Interviewer: Which residue stands out at this site?

Designer: A valine on an exposed strand of the target, a DUF2288 family protein from Pseudomonadota. Every structure and outcome here is computed, and none is confirmed by experiment.

Interviewer: The target sequence is MSDETPCYSKTDLLQQTARISWQELERHFARGVVLQVDPALDLVEVATRFVNDDRETVEGWLTSGQVRHLPDDIARDWNARNPELWAAVVAPWIVVQEHETRRAGGIDTPAY

The starting minibinder is SVNPVRLALKLMDAMDDAEERLKKGLPGIVELPVTKEEKEAYEKYLKAYESKEYEPFYFGLKLLFKMIEKKGFKIRFRLQ

Here is the predicted structure of the unmutated complex.
């Protein structure tokens, strides 16, 4: 087998993730390329397996629904709450997970 | 701030617009409205891609540039 496929580390992918807002995702969601990653999974690990073409692991997540097309009801929830979202681009997909950076208190007033 | 994920998201949006124009018989041009800072960042990553230099921090843009090349699209910056 040829070694022409790059093998990316988890560290490589960590630097290719960012906090984003729903407004930055909305047009891409309309195009069907946004995948929700289950909160129990590590987003960076998921992105790493995607770029390394780990078909068995990725297929398992898709079959179980741990990685799935973002449902409309969750998209509406994110639009209303504007939570912090954590994302990576693993073309043609955008893998996204809600980031838990705010705990109780509610001192920080949302933009809406 | 200029972040490679945000650069990739903007590029994906522009690529989709280019596909729609192509379907209507117009040229497949990936037109990017950019700040000066964004333009410089895109140009840096594009040069690295064209030179085939390894740069682990731009994998998302590398894949998109490859798709643009395969489709025969051209990138055009529009400074804002």
């Amino acid at each position: 087998m040829s070694d022409e496929t790059p093998c990316y580390s988890k560290t490589d992918l960590l630097q290719q993730t960012a906090r984003i807002s729903w407004q930055e995702l909305e047009r891409h969601f309309a195009r069907g390329v946004v995948l929700q990653v289950d909160p129990a999974l590590d987003l960076v690990e998921v992105a790493t397996r995607f770029v390394n073409d780990d078909r068995e692991t990725v297929e398992g997540w898709l079959t179980s629904g741990q990685v799935r097309h973002l449902p409309d009801d969750i998209a509406r929830d994110w639009n209303a709450r504007n939570p912090e979202l954590w994302a990576a681009v693993v073309a043609p997909w955008i893998v996204v997970q809600e980031h838990e950076t705010r705990r109780a208190g509610g001192i920080d007033t949302p933009a809406y | 701030s200029v972040n490679p994920v945000r650069l990739a998201l903007k590029l994906m949006d522009a690529m989709d617009d280019a596909e729609e124009r192509l379907k209507k018989g117009l040229p497949g041009i990936v037109e990017l409205p950019v700040t000066k800072e964004e333009k410089e960042a895109y140009e840096k990553y594009l040069k690295a891609y064209e030179s085939k230099e390894y740069e682990p921090f731009y994998f998302g843009l590398k894949l998109l540039f490859k798709m643009i090349e395969k489709k025969g699209f051209k990138i055009r910056f529009r400074l804002q």

How do they meet?

Designer: The binder's first helix covers that valine, target Val89, and pairs acidic residues with target Arg27 and Arg31. A binder loop and the third helix lie along target Gln16 and Ala91.

Interviewer: Taking each swap on the binder, can Leu9Met out-bind the parent sequence, our best so far?

Designer: No, it ties in the prediction. Leucine rests against target Ile20, Val89 and Ile94, whereas methionine lies against target Glu24 and His28. Binder Asp17 also loses its salt bridge. Why that costs nothing is unclear.

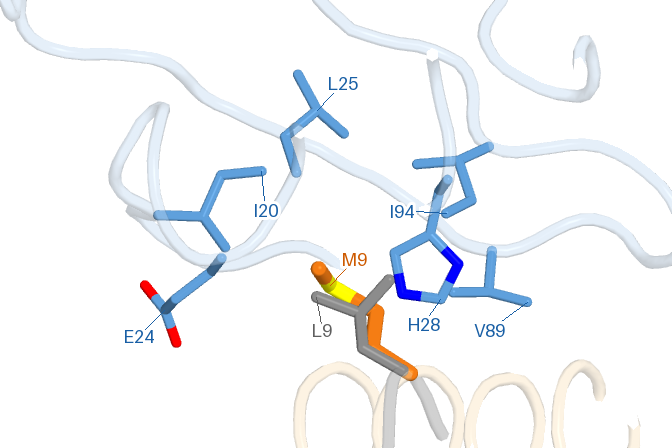
Leu9Met near target Ile20, His28 and Val89, with the old side chain gray, the new orange and the target blue. These views use one predicted model apiece and draw its polar contacts as dashes; a bond that most other predictions lack is treated as absent in the text.

Interviewer: Does Phe59Asn do anything to binding?

Designer: Not really, it's predicted to be neutral. Asparagine gives up target Val51 but keeps Tyr8, and makes a backbone hydrogen bond to target Gln16 as binder Phe57 loses one. The ring seems dispensable.

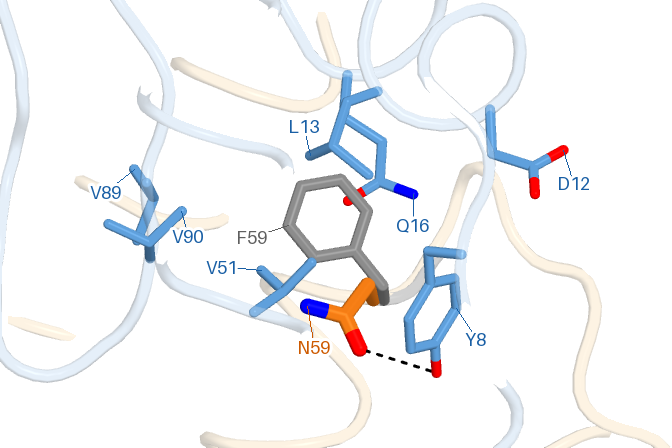
Phe59Asn beside target Tyr8, Gln16 and Val51.

Interviewer: With Phe57Gln, does the binder hold on any differently?

Designer: Not really; the modelled hold is the same. Contact with target Gln15 goes, while binder Tyr54 gains target Tyr8 and Asp12. The bond to target Gln16 survives, as it uses the backbone.

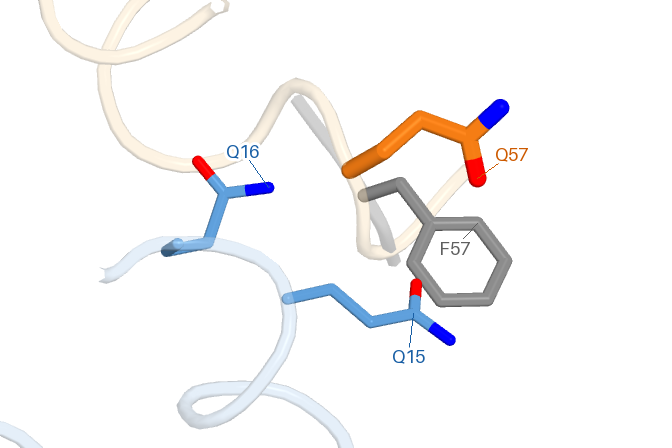
Phe57Gln beside target Gln15 and Gln16.

Interviewer: Tell me whether Asp13Val/Tyr58Trp leaves binding better or worse.

Designer: Neither; predicted binding is about equal. Valine still touches target Arg27 but forfeits salt bridges to it and Arg31. Tryptophan, like tyrosine, only grazes target Gln16. The starting design remains the parent sequence.

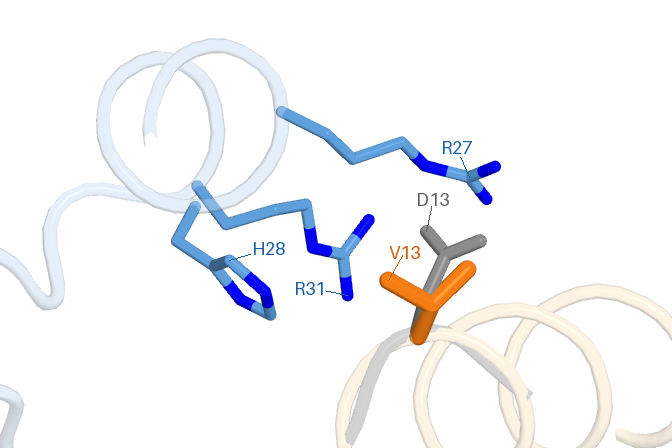
Asp13Val beside target Arg27, His28 and Arg31.

Interviewer: Can Leu9Phe out-bind the parent sequence?

Designer: No, it's predicted to fall short. The ring touches more of the target, adding Glu24, Leu25 and His28, but the backbone bond to His28 and binder Asp17's salt bridge disappear. A rigid ring may fit poorly where flexible methionine adapts.

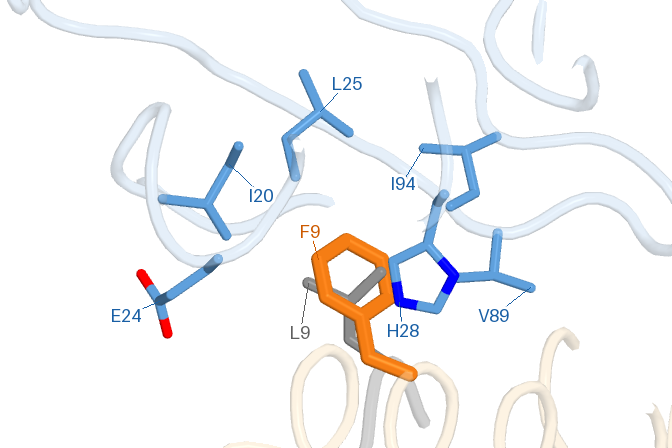
Leu9Phe among target Ile20, Leu25, His28 and Val89.

Interviewer: Does Asp13Glu/Pro56Gly do anything to binding?

Designer: Yes, it strengthens predicted binding and becomes the parent sequence. The longer glutamate keeps the salt bridge to target Arg27, drops Arg31 and reaches His28. Glycine abandons proline's contacts with target Asp12 and Gln16, perhaps freeing the loop. Either swap could be responsible.

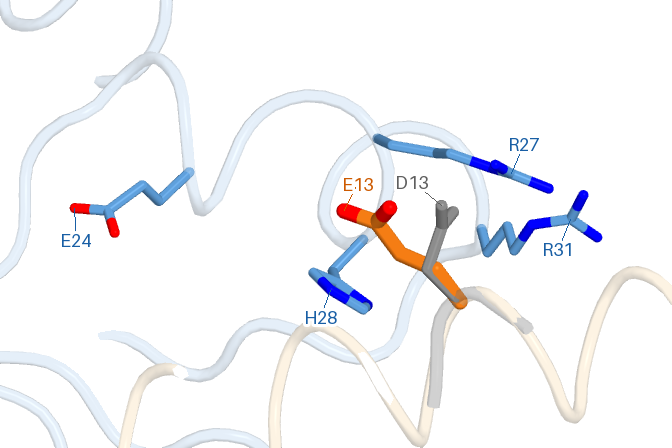
Asp13Glu beside target Arg27, His28 and Arg31.

Interviewer: With Tyr58Arg, does the binder hold on any differently?

Designer: Yes, its predicted hold is far weaker. In the new parent sequence, tyrosine hydrogen-bonds to the backbone of target Val89. Arginine keeps contact with target Gln16 but loses that likely anchor.

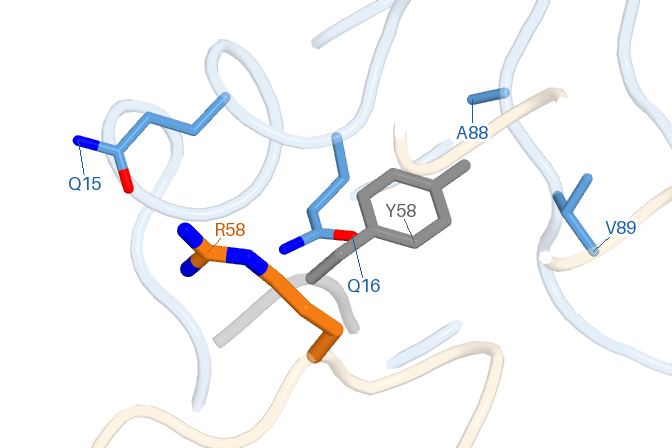
Tyr58Arg between target Gln16 and Val89.

Interviewer: Does Tyr58Asp leave binding better or worse?

Designer: Worse, as modelled, though less severely. Aspartate also touches target Gln16 and misses the Val89 bond. With both charges losing, the missing bond is the simpler explanation.

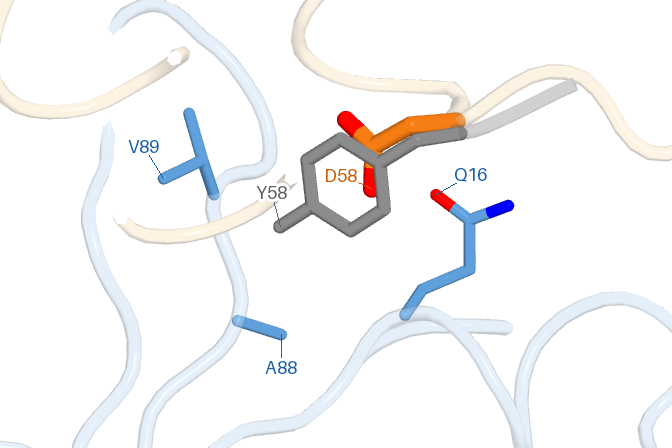
Tyr58Asp near target Gln16, Ala88 and Val89.

Interviewer: Can Phe59Ile out-bind the parent sequence?

Designer: No, the prediction is a tie. Isoleucine trades target Val51 for Asp12, Leu13 and Gln16, keeping Tyr8 and the backbone bond. The wider contact brings no net gain.

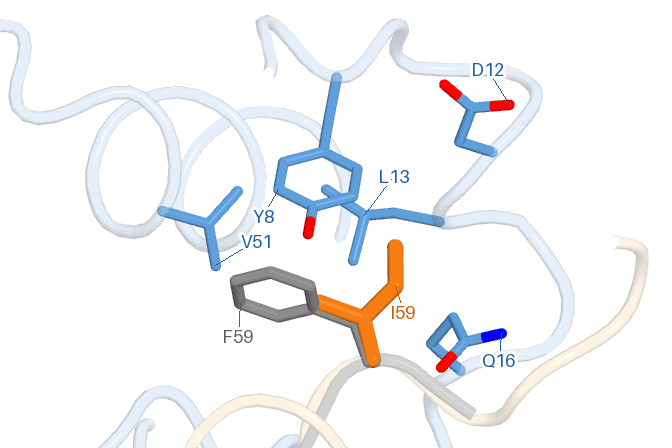
Phe59Ile among target Tyr8, Leu13, Gln16 and Val51.

Interviewer: Does Arg6Asp do anything to binding?

Designer: Yes, it greatly weakens predicted binding, and the binder cannot be placed reliably. Arginine bonds to the backbone of target Arg19 and forms a salt bridge with target Glu24. Aspartate is probably too short for the first and repelled by the second.

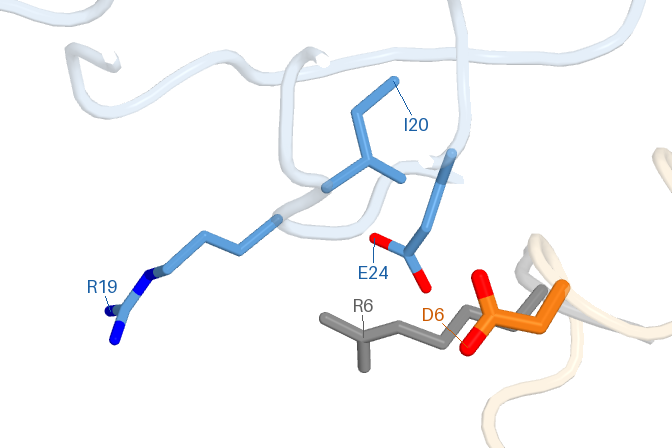
Arg6Asp beside target Arg19, Ile20 and Glu24.

Interviewer: With Gly60Leu, does the binder hold on any differently?

Designer: Yes, it loses much of its modelled hold. Glycine just brushes target Val89. Leucine presses against it, and binder Tyr58 loses its bond there, suggesting that the added bulk crowds out the tyrosine.

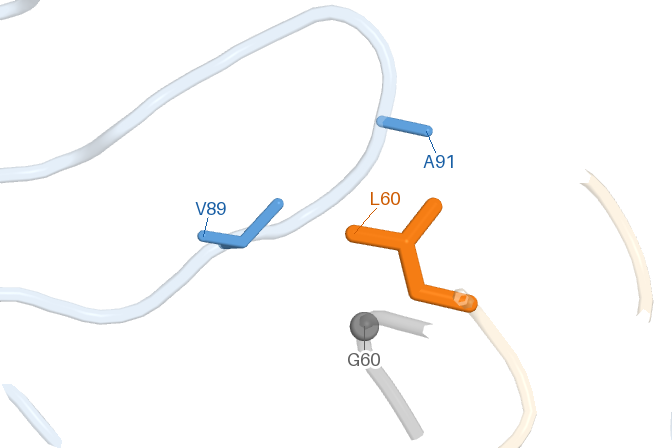
Gly60Leu near target Val89 and Ala91.

Interviewer: Tell me whether Leu9Phe/Asp16Asn leaves binding better or worse.

Designer: Far worse in the prediction, with no trustworthy binding arrangement. The ring replaces leucine over target Val89 and Ile94, and asparagine removes the charge that pairs with target Arg31. Both may hurt, but Asp16Asn isn't isolated.

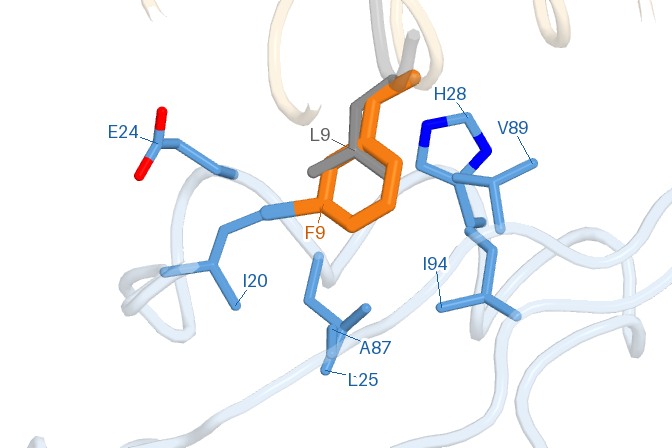
Leu9Phe near target His28, Val89 and Ile94.

Interviewer: Can Phe59Glu out-bind the parent sequence?

Designer: No, it falls short as computed. Glutamate keeps phenylalanine's contacts and even hydrogen-bonds to target Tyr8. Since uncharged asparagine is tolerated, the cost may come from burying a charge beside target Val51.

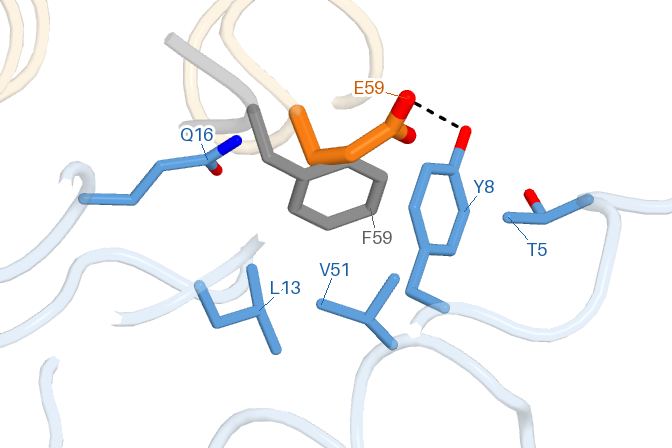
Phe59Glu beside target Tyr8, Gln16 and Val51.

Interviewer: Does Glu13Asp/Leu64Arg do anything to binding?

Designer: Yes, it's predicted to weaken it. Aspartate retains target Arg27 and hydrogen-bonds to His28, but arginine gives up leucine's contact with target Ala91. The binder shifts, and its Leu9 leaves target Val89. The blame can't be divided between the swaps.

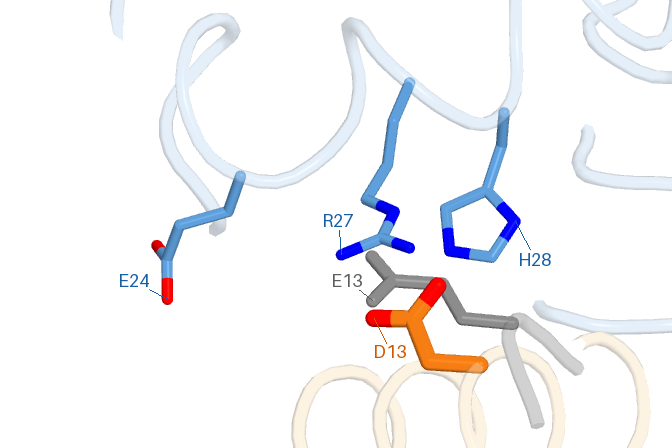
Glu13Asp beside target Glu24, Arg27 and His28.

Interviewer: With Tyr58Thr, does the binder hold on any differently?

Designer: Yes, the modelled hold loosens. Threonine touches target Gln16 and has a hydroxyl, but presumably lacks the length to deliver it to target Val89, as that bond vanishes.

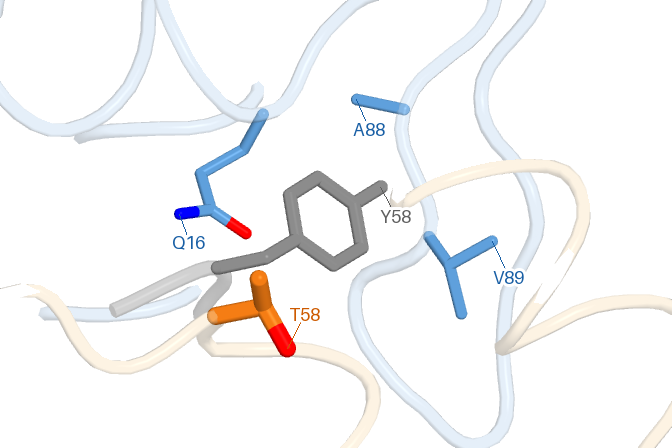
Tyr58Thr near target Gln16, Ala88 and Val89.

Interviewer: Does Val5Ile leave binding better or worse?

Designer: Much worse, by prediction. Valine sits against target Thr17 and Ala18; isoleucine keeps Ala18 but exchanges Thr17 for Ala87. The space may be too tight for another carbon, though the contacts hardly explain so large a drop.

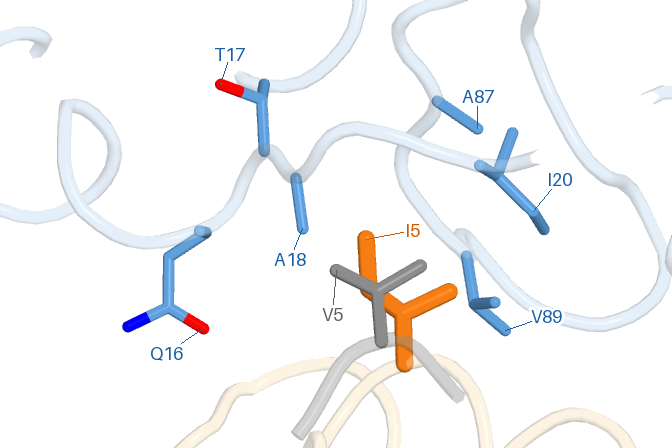
Val5Ile among target Thr17, Ala18 and Ala87.

Interviewer: Can Leu63Gln out-bind the parent sequence?

Designer: Yes, it's predicted to, and it carries forward. Glutamine preserves leucine's packing on target Val90 and Ala91 and adds a hydrogen bond to Ala91's backbone, probably satisfying an exposed polar group. Binder Tyr58 also gains a bond to target Gln16's backbone.

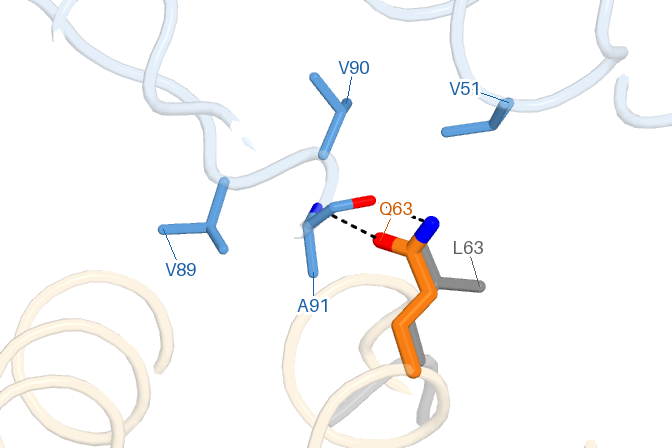
Leu63Gln beside target Val90 and Ala91.

Interviewer: Does Phe59Val do anything to binding?

Designer: Yes, it strengthens computed binding, so it joins the parent sequence. Valine keeps target Tyr8, Val51 and the backbone bond while adding packing on Gln16. A compact nonpolar group may fit best, although isoleucine's tie comes from a parent without Gln63.

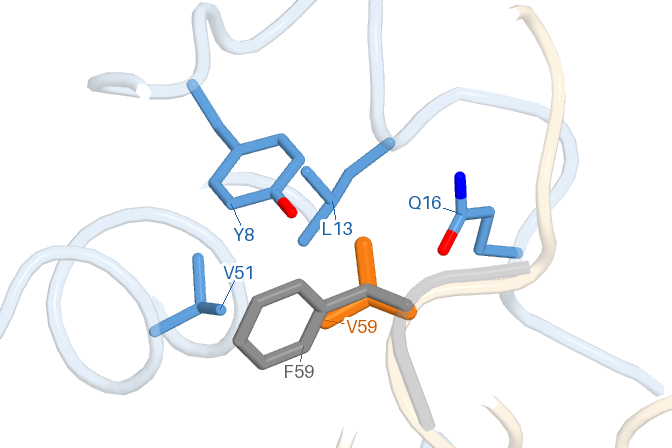
Phe59Val among target Tyr8, Gln16 and Val51.

Interviewer: With Tyr58Ile, does the binder hold on any differently?

Designer: Yes, its predicted hold weakens. Isoleucine still lies against target Gln16, but tyrosine's bonds to the Gln16 and Val89 backbones are gone. Nonpolar packing apparently can't replace them.

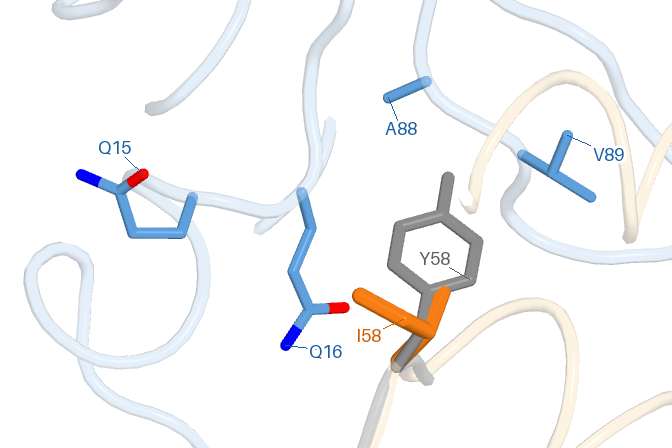
Tyr58Ile between target Gln16 and Val89.

Interviewer: Which design comes out best overall?

Designer: Asp13Glu/Pro56Gly/Phe59Val/Leu63Gln, with a confidently modelled interface and far better predicted binding than the start. Its sequence is SVNPVRLALKLMEAMDDAEERLKKGLPGIVELPVTKEEKEAYEKYLKAYESKEYEGFYVGLKQLFKMIEKKGFKIRFRLQ

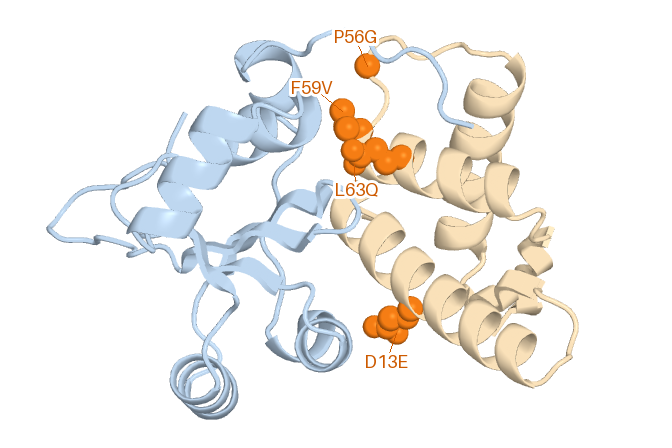
The final complex, target pale blue and binder pale orange, with side chains that differ from the start as orange spheres.

Interviewer: What does this target want from a binder?

Designer: The predictions favor modest nonpolar side chains on the binder's first helix: Val5 against target Ala18, and Leu9 and Met12 over target Val89 and Ile94. Around them, binder Arg6 pairs with target Glu24, while binder Glu13, Asp16, Asp17 and Glu20 face target Arg27 and Arg31.

They also favor hydrogen bonds to the target's backbone, from binder Tyr58 to Gln16 and Val89, and from binder Gln63 to Ala91. Between those, the binder does best with compact Val59 and with Gly60 leaving room.

On the binder, they argue against extra bulk at positions 5 and 60, a ring at 9, an acid at 6 or 59, and replacing Tyr58 once its bond to the strand has formed.